The starting design is a 78-residue helical minibinder set against a bacterial YdhG-like domain-containing protein.

Target sequence: MADVFFNYIDGLEKDSHKTLCNQLIVLIDEHLTYTERKVWHGHPVWFIDGNPIVGFSKQKKGIRLMFWSGADFDEITLNVRGDKYKDASVFYESEDEIVHSDVQRWLEKAVDIQWDYKNLIKRKGKLERLN

Starting binder sequence: MELTIEEIKELLRKAVKKSKEAIEEVIELMYEQLDYYEEKGQEEAIEELKELIARAQIFYQGDDDESKKRMLEYLDNN

This is the structural model for those sequences.
Amino acid sequence: MADVFFNYIDGLEKDSHKTLCNQLIVLIDEHLTYTERKVWHGHPVWFIDGNPIVGFSKQKKGIRLMFWSGADFDEITLNVRGDKYKDASVFYESEDEIVHSDVQRWLEKAVDIQWDYKNLIKRKGKLERLN
Amino acid sequence: MELTIEEIKELLRKAVKKSKEAIEEVIELMYEQLDYYEEKGQEEAIEELKELIARAQIFYQGDDDESKKRMLEYLDNN
């Protein structure tokens, strides 16, 4: 398989995390019309026109699913975020914890609610709304 | 006051080990330094600083042990 995320998934220690991450890839690929996906700074990330939208990473607490603009989704379960930026996250330990309808809804919102991370450095750290 | 890339890396290394607030302060400092570099037309240093800013921002959003290790490894090797 020539999937760009294969080596990332293969490197995970827990089989439950491997299964979980493969399910996230299926859900994101199915419900997000992205322009590019790649391992970016060590983590799987999906982009729309160069703007990061959603990604996941293995962390100590489990697998973090993060939306770069998720703080504005009005979604209580996306509750981990920094004050400076608009990211929001949820942590999973196994695929059984994924609420598919929530993820689908988040992915739909992620298209219409985008902060302009692509140009963040050009604007000297001022994060502006794209849409 | 203008700082070298190596001075900025040392500040960032210390901030990574300290707190999220310290990282935020160094990011703001890096944007001020970017103005100095752009004013002088130091194109290679400008691109190096932009990369450092990008990585610091990603670490700031991650803020966990793996992200810290990745950031410190980058600083040690680059």
């Amino acid at each position: 398989m020539a999937d760009v995320f294969f080596n990332y998934i293969d490197g995970l220690e827990k089989d439950s995390h491997k299964t979980l991450c493969n399910q996230l890839i299926v859900l994101i690929d199915e419900h997000l019309t992205y322009t590019e996906r790649k391992v970016w700074h060590g983590h799987p990330v999906w982009f729309i026109d160069g703007n990061p939208i959603v990604g996941f990473s293995k962390q100590k607490k489990g697998i973090r699913l993060m939306f770069w603009s998720g703080a504005d989704f009005d979604e209580i379960t996306l509750n981990v975020r920094g004050d400076k930026y608009k990211d929001a996250s949820v942590f999973y330990e196994s695929e059984d914890e994924i609420v598919h309808s929530d993820v689908q809804r988040w992915l739909e919102k992620a298209v219409d609610i985008q902060w302009d991370y692509k140009n963040l450095i050009k604007r000297k750290g001022k994060l502006e709304r794209l849409n | 006051m203008e700082l070298t890339i190596e001075e900025i890396k040392e500040l960032l290394r210390k901030a990574v080990k300290k707190s999220k607030e310290a990282i935020e302060e160094v990011i703001e400092l890096m944007y001020e330094q970017l103005d100095y570099y752009e004013e002088k037309g130091q194109e290679e240093a400008i691109e190096e600083l932009k990369e450092l800013i990008a990585r610091a921002q990603i670490f700031y959003q991650g803020d966990d042990d793996e992200s810290k290790k990745r950031m410190l490894e980058y600083l040690d090797n680059n």

The binder meets the target mainly through its second and third helices. On helix 2, Y31 lies against target I121, K124 and G125, while D35 and E38 form salt bridges with target K124. Helix 3 runs from target I121 and L120 across Y85 to W40 and H41, and R70 on helix 4 rests on the target's H41–G42 loop.

Every structure and outcome here is a model's prediction, with no experimental test behind it. Each variant makes one change to the binder and is compared with the running best, initially the starting design. A change is dropped unless described as kept.

The first variant carries Y31F, and the modelled interface deteriorates. Phenylalanine, which lacks only tyrosine's hydroxyl, still covers target I121, K124 and G125. Salt bridges to target D83 and K84 even appear elsewhere, so the contacts do not account for the decline.

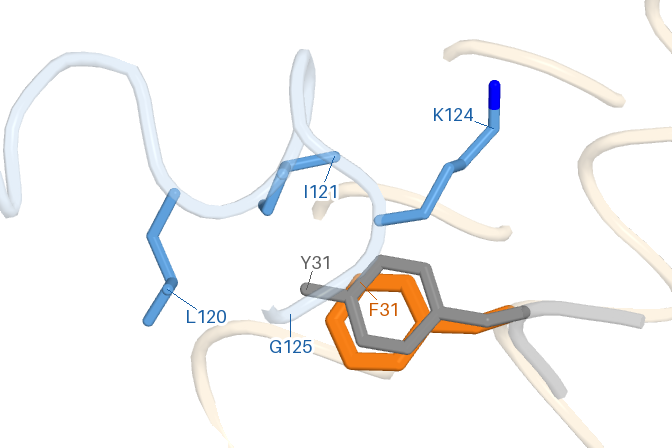
Y31F beside target I121, K124 and G125, with the old side chain gray, the new one orange and target residues blue. The close-ups each come from a single predicted structure, whose polar contacts are dashed; some don't hold up in repeat predictions, and the text doesn't count them.

With I58F, on helix 3, predicted binding stays about the same. The ring keeps isoleucine's contacts with target W40 and H41 and extends to H43 and W68. Polar contacts form elsewhere, but binder Q57 loses its hold on target Y85, so gains and losses may cancel.

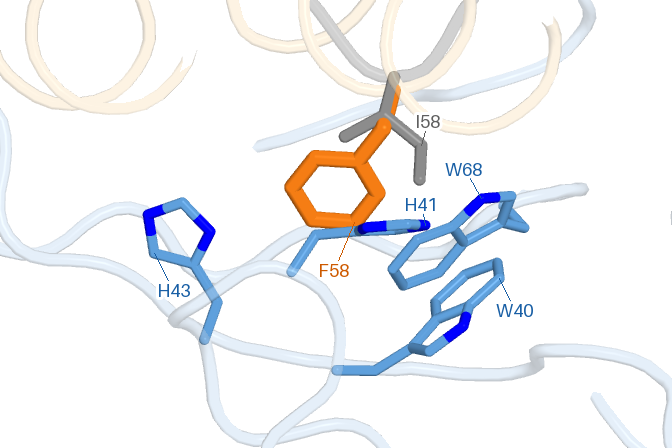
I58F with target W40, H41, H43 and W68.

R55H, also on helix 3, is expected to give a weaker binder. Histidine lies against target H41 just as arginine does. Binder Q57 again parts from target Y85, a possible cost, although I58F absorbs that loss without declining.

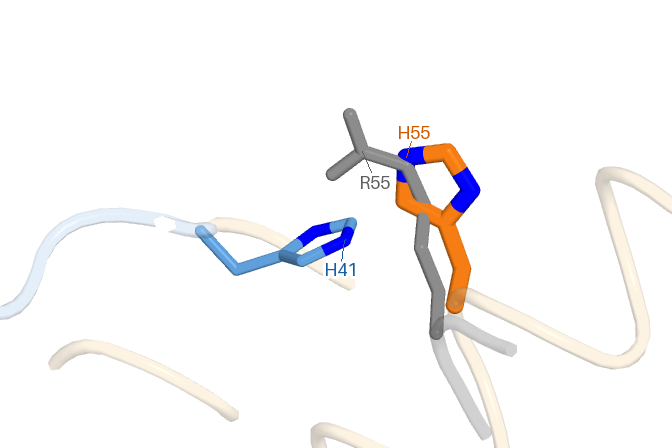
R55H next to target H41.

Q57Y makes the modelled interface deteriorate. The binder's glutamine touches target Y85 and L120 and hydrogen-bonds to Y85. Tyrosine keeps both neighbours without the bond, and binder Q61 slips off Y85. A large, rigid ring may sit awkwardly in this space.

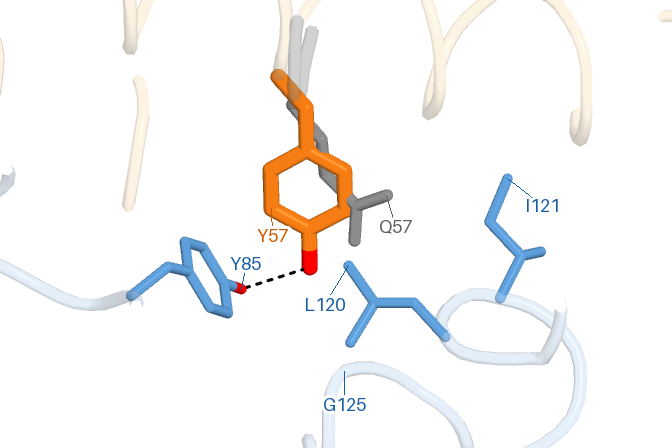
Q57Y with target Y85, L120 and I121.

The L34R variant is expected to be a far weaker binder. The original leucine, on helix 2, lies against target K124. Placing a positive charge beside that lysine is plausibly unfavourable, but the variant has no reliable predicted pose, so its contacts cannot be read.

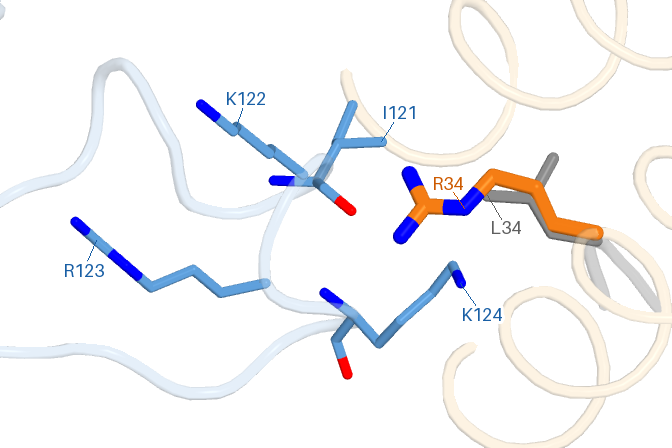
L34R overlaid on the earlier design's pose, near target I121 and K124.

I53W leaves the modelled interface roughly level. Tryptophan broadens this helix 3 contact from target I121 to include L120, and binder E24 and E28 pair with target K84. In exchange, binder L34 and E38 let go of target K124, which may offset the added coverage.

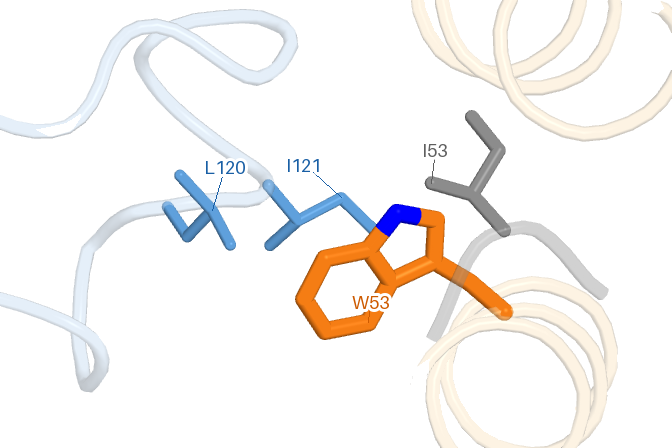
I53W against target L120 and I121.

Under L34F, the modelled interface deteriorates. The ring reaches target I121 as well as K124, while binder Q57 loses touch with target L120. Extra bulk may disturb the neighbouring packing, and touching more residues need not mean fitting better.

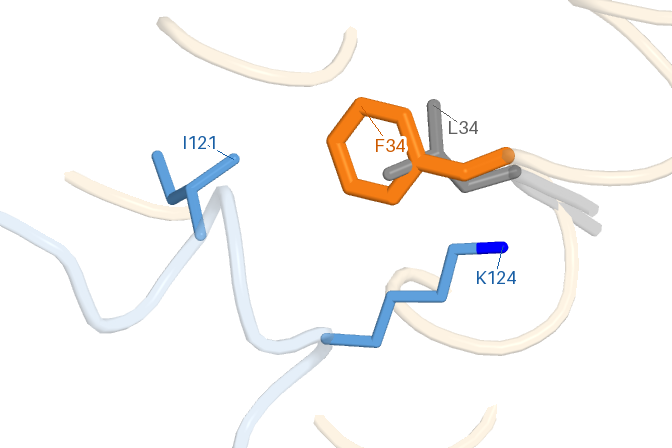
L34F beside target I121 and K124.

Next comes Q57I, and the modelled interface improves greatly. Isoleucine retains the contacts with target Y85 and L120 and gives up the hydrogen bond, while binder E28 gains a salt bridge to target K84. Both of those shifts also occur with Q57Y, so the likelier explanation is the side chain itself: a compact, nonpolar group suits an aromatic ring and a leucine. Q57I is kept in the new running best.

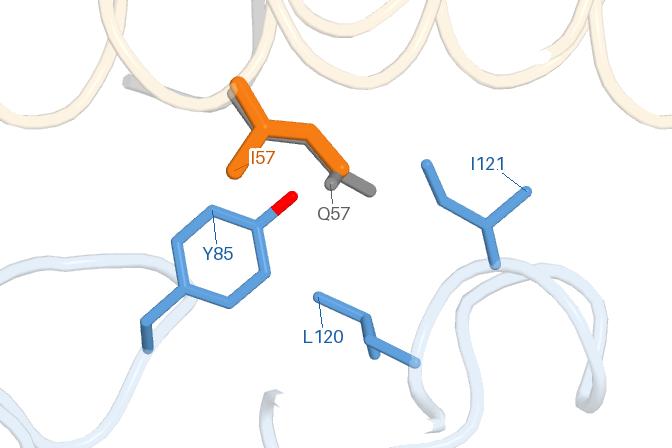
Q57I with target Y85, L120 and I121.

Y31F, tried on this new background, is expected to be a weaker binder. In the running best, the tyrosine hydrogen-bonds to the backbone of target G125. Phenylalanine preserves the packing but cannot make that bond, which suggests that the hydroxyl is useful.

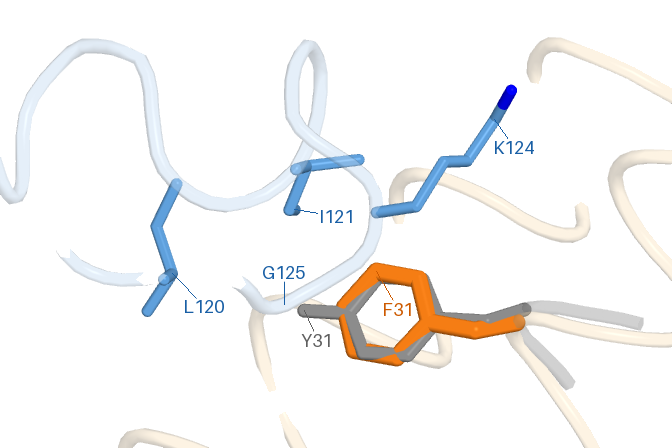
Y31F in the Q57I background, near target I121, K124 and G125.

With Y31T, the modelled interface deteriorates sharply. Threonine touches only target K124, losing I121 and G125, and binder L34 and K50 also lose their contacts with K124 and I121. Threonine has a hydroxyl too, but apparently lacks the reach and surface that the ring supplies.

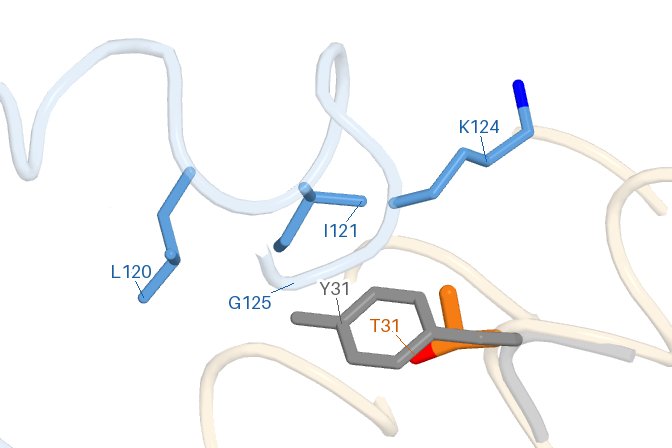
Y31T facing target I121, K124 and G125.

Shortening a helix 2 acid through E38D yields what is expected to be a weaker binder. The salt bridge to target K124 survives, so the contacts give no clear reason. Aspartate's shorter reach or lower helix propensity could be responsible.

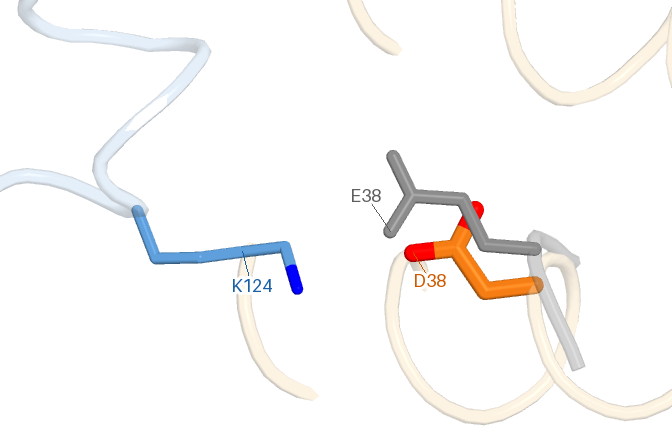
E38D and target K124.

I53F causes the modelled interface to deteriorate. Like tryptophan, phenylalanine adds target L120 to I121 while binder L34 and E38 detach from target K124. This time the bridge from binder E28 to target K84 also goes, and new contacts with target H41 seem not to compensate. Either ring at this position appears to unsettle helix 2.

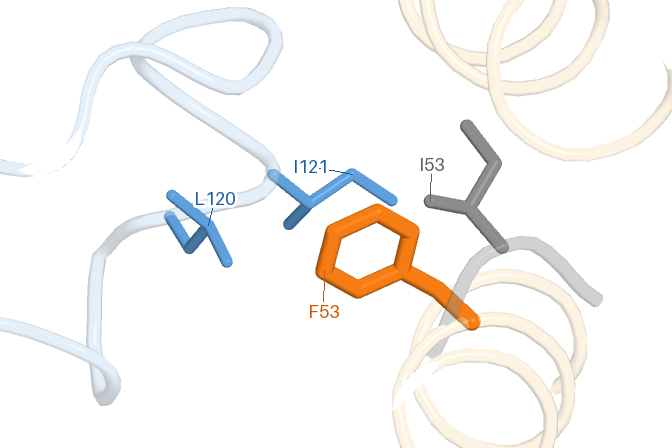
I53F against target L120 and I121.

G62Y, on helix 3, is expected to make a stronger binder. Glycine, having no side chain, only grazes target Q59 and R64. Tyrosine settles against target H43, S57, M66 and W68, and backbone hydrogen bonds form with Q59 and R64. The ring probably fills vacant space over the target's strands, with no loss of contacts elsewhere. G62Y is kept, joining Q57I in the running best.

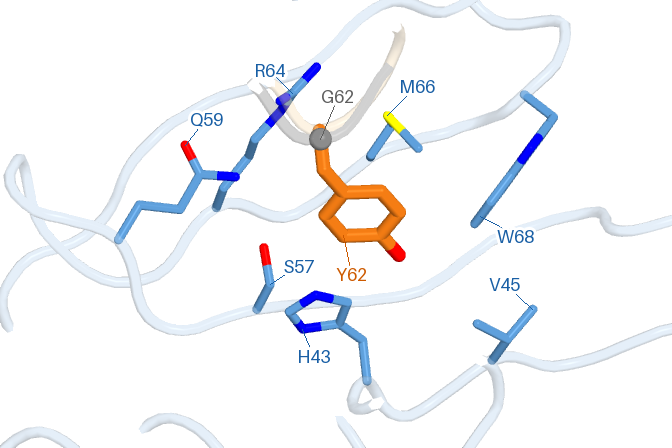
G62Y among target H43, S57, Q59, R64, M66 and W68.

After Y31A, the modelled interface deteriorates severely. Alanine retains only target K124, giving up the packing on I121 and G125 and the backbone hydrogen bond. Together with the threonine and phenylalanine variants, this implies that both ring and hydroxyl contribute, with the ring mattering more.

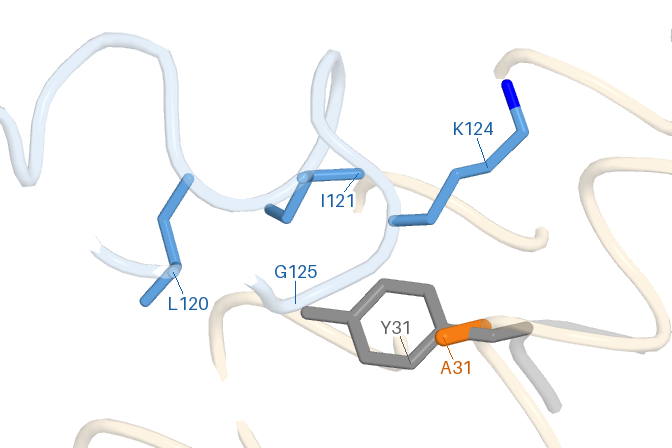
Y31A facing target I121, K124 and G125.

A54S makes little difference to the modelled interface. Alanine on helix 3 only brushes target I121, and serine is similarly marginal against I121 and H41. The added hydroxyl finds no hydrogen-bond partner on the target.

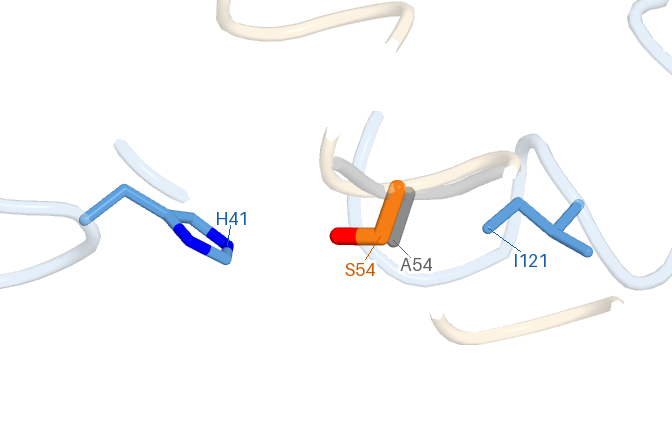
A54S near target H41 and I121.

When R55H is made in the current running best, predicted binding is essentially unchanged. Histidine again rests on target H41. Binder E24 and Y60 gain polar contacts with target K84 and D83 respectively, while binder Y62 loses target W68. The earlier penalty may have depended on having glutamine at binder position 57, a reminder that an effect can vary with its background.

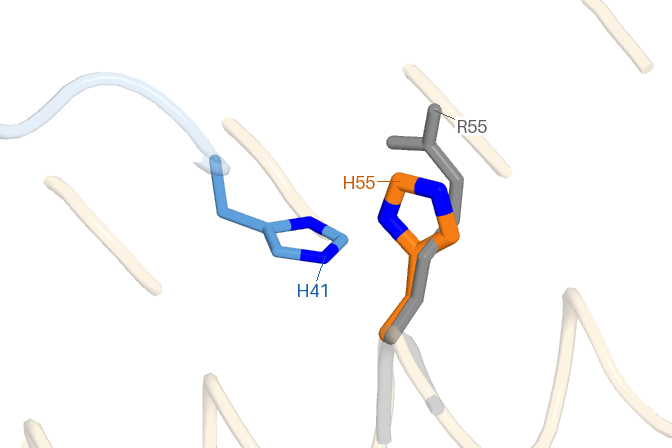
R55H in the Q57I and G62Y background, next to target H41.

The Q61M variant is expected to bind about as well as the running best. On helix 3, glutamine hydrogen-bonds to target W68 and D87 and touches Y85. Methionine replaces those bonds with packing against W68, Y85, D87 and Y117, and the backbone hydrogen bond to target R64 remains. Polar and nonpolar contacts seem to trade evenly here.

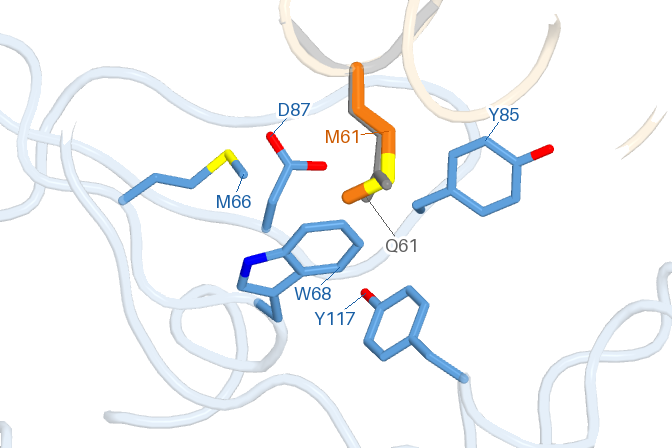
Q61M with target W68, Y85, D87 and Y117.

With E24I, the modelled interface holds about steady. Isoleucine on helix 2 leans on target K84, which the glutamate hardly reaches, while binder Y62 loses contact with target S57. The new contact is probably too peripheral to matter much.

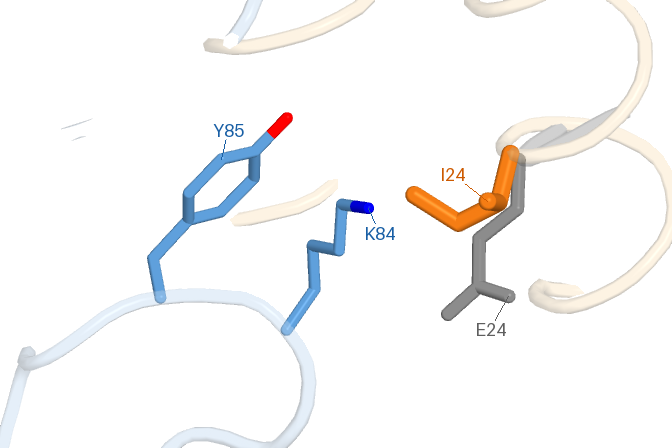
E24I near target K84 and Y85.

The best design overall carries Q57I and G62Y. Its interface is confidently predicted, and it is expected to be a much stronger binder than the starting design.

Final binder sequence: MELTIEEIKELLRKAVKKSKEAIEEVIELMYEQLDYYEEKGQEEAIEELKELIARAIIFYQYDDDESKKRMLEYLDNN

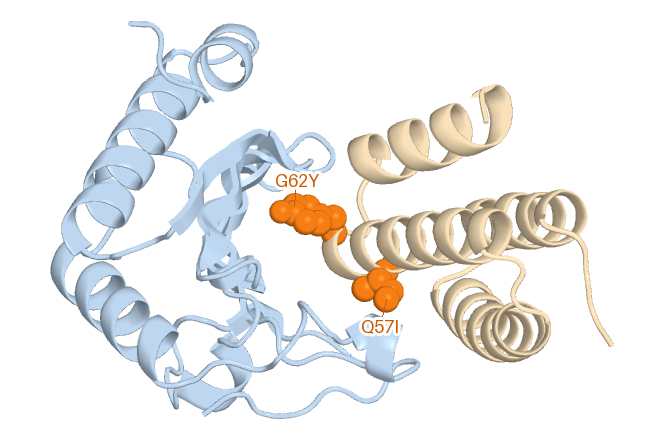
The whole final complex, with the target pale blue, the binder pale orange and the side chains that differ from the start as orange spheres.

The predictions favour a binder that covers this target with well-fitted side chains at positions 31, 57 and 62. Binder position 31 wants tyrosine, with its ring over target I121, K124 and G125 and its hydroxyl available to the G125 backbone. Position 57 wants a compact hydrophobic residue such as isoleucine against target Y85 and L120. Position 62 benefits from a tyrosine that fills the space by target H43, M66 and W68. Around target K124, the favoured arrangement is leucine at binder position 34 with the acids D35 and E38, while binder K20 and E28 pair with target D83 and K84.

The models argue against small residues or phenylalanine at binder position 31, arginine or phenylalanine at 34, a shorter acid at 38 and tyrosine at 57. Aromatic rings at 53 bring no gain and can be costly. Positions 24, 54, 58 and 61 tolerate the substitutions tried, and 55 does so in the later background. Added bulk is best placed where there is empty space, leaving the existing contacts with target K124 and Y85 intact.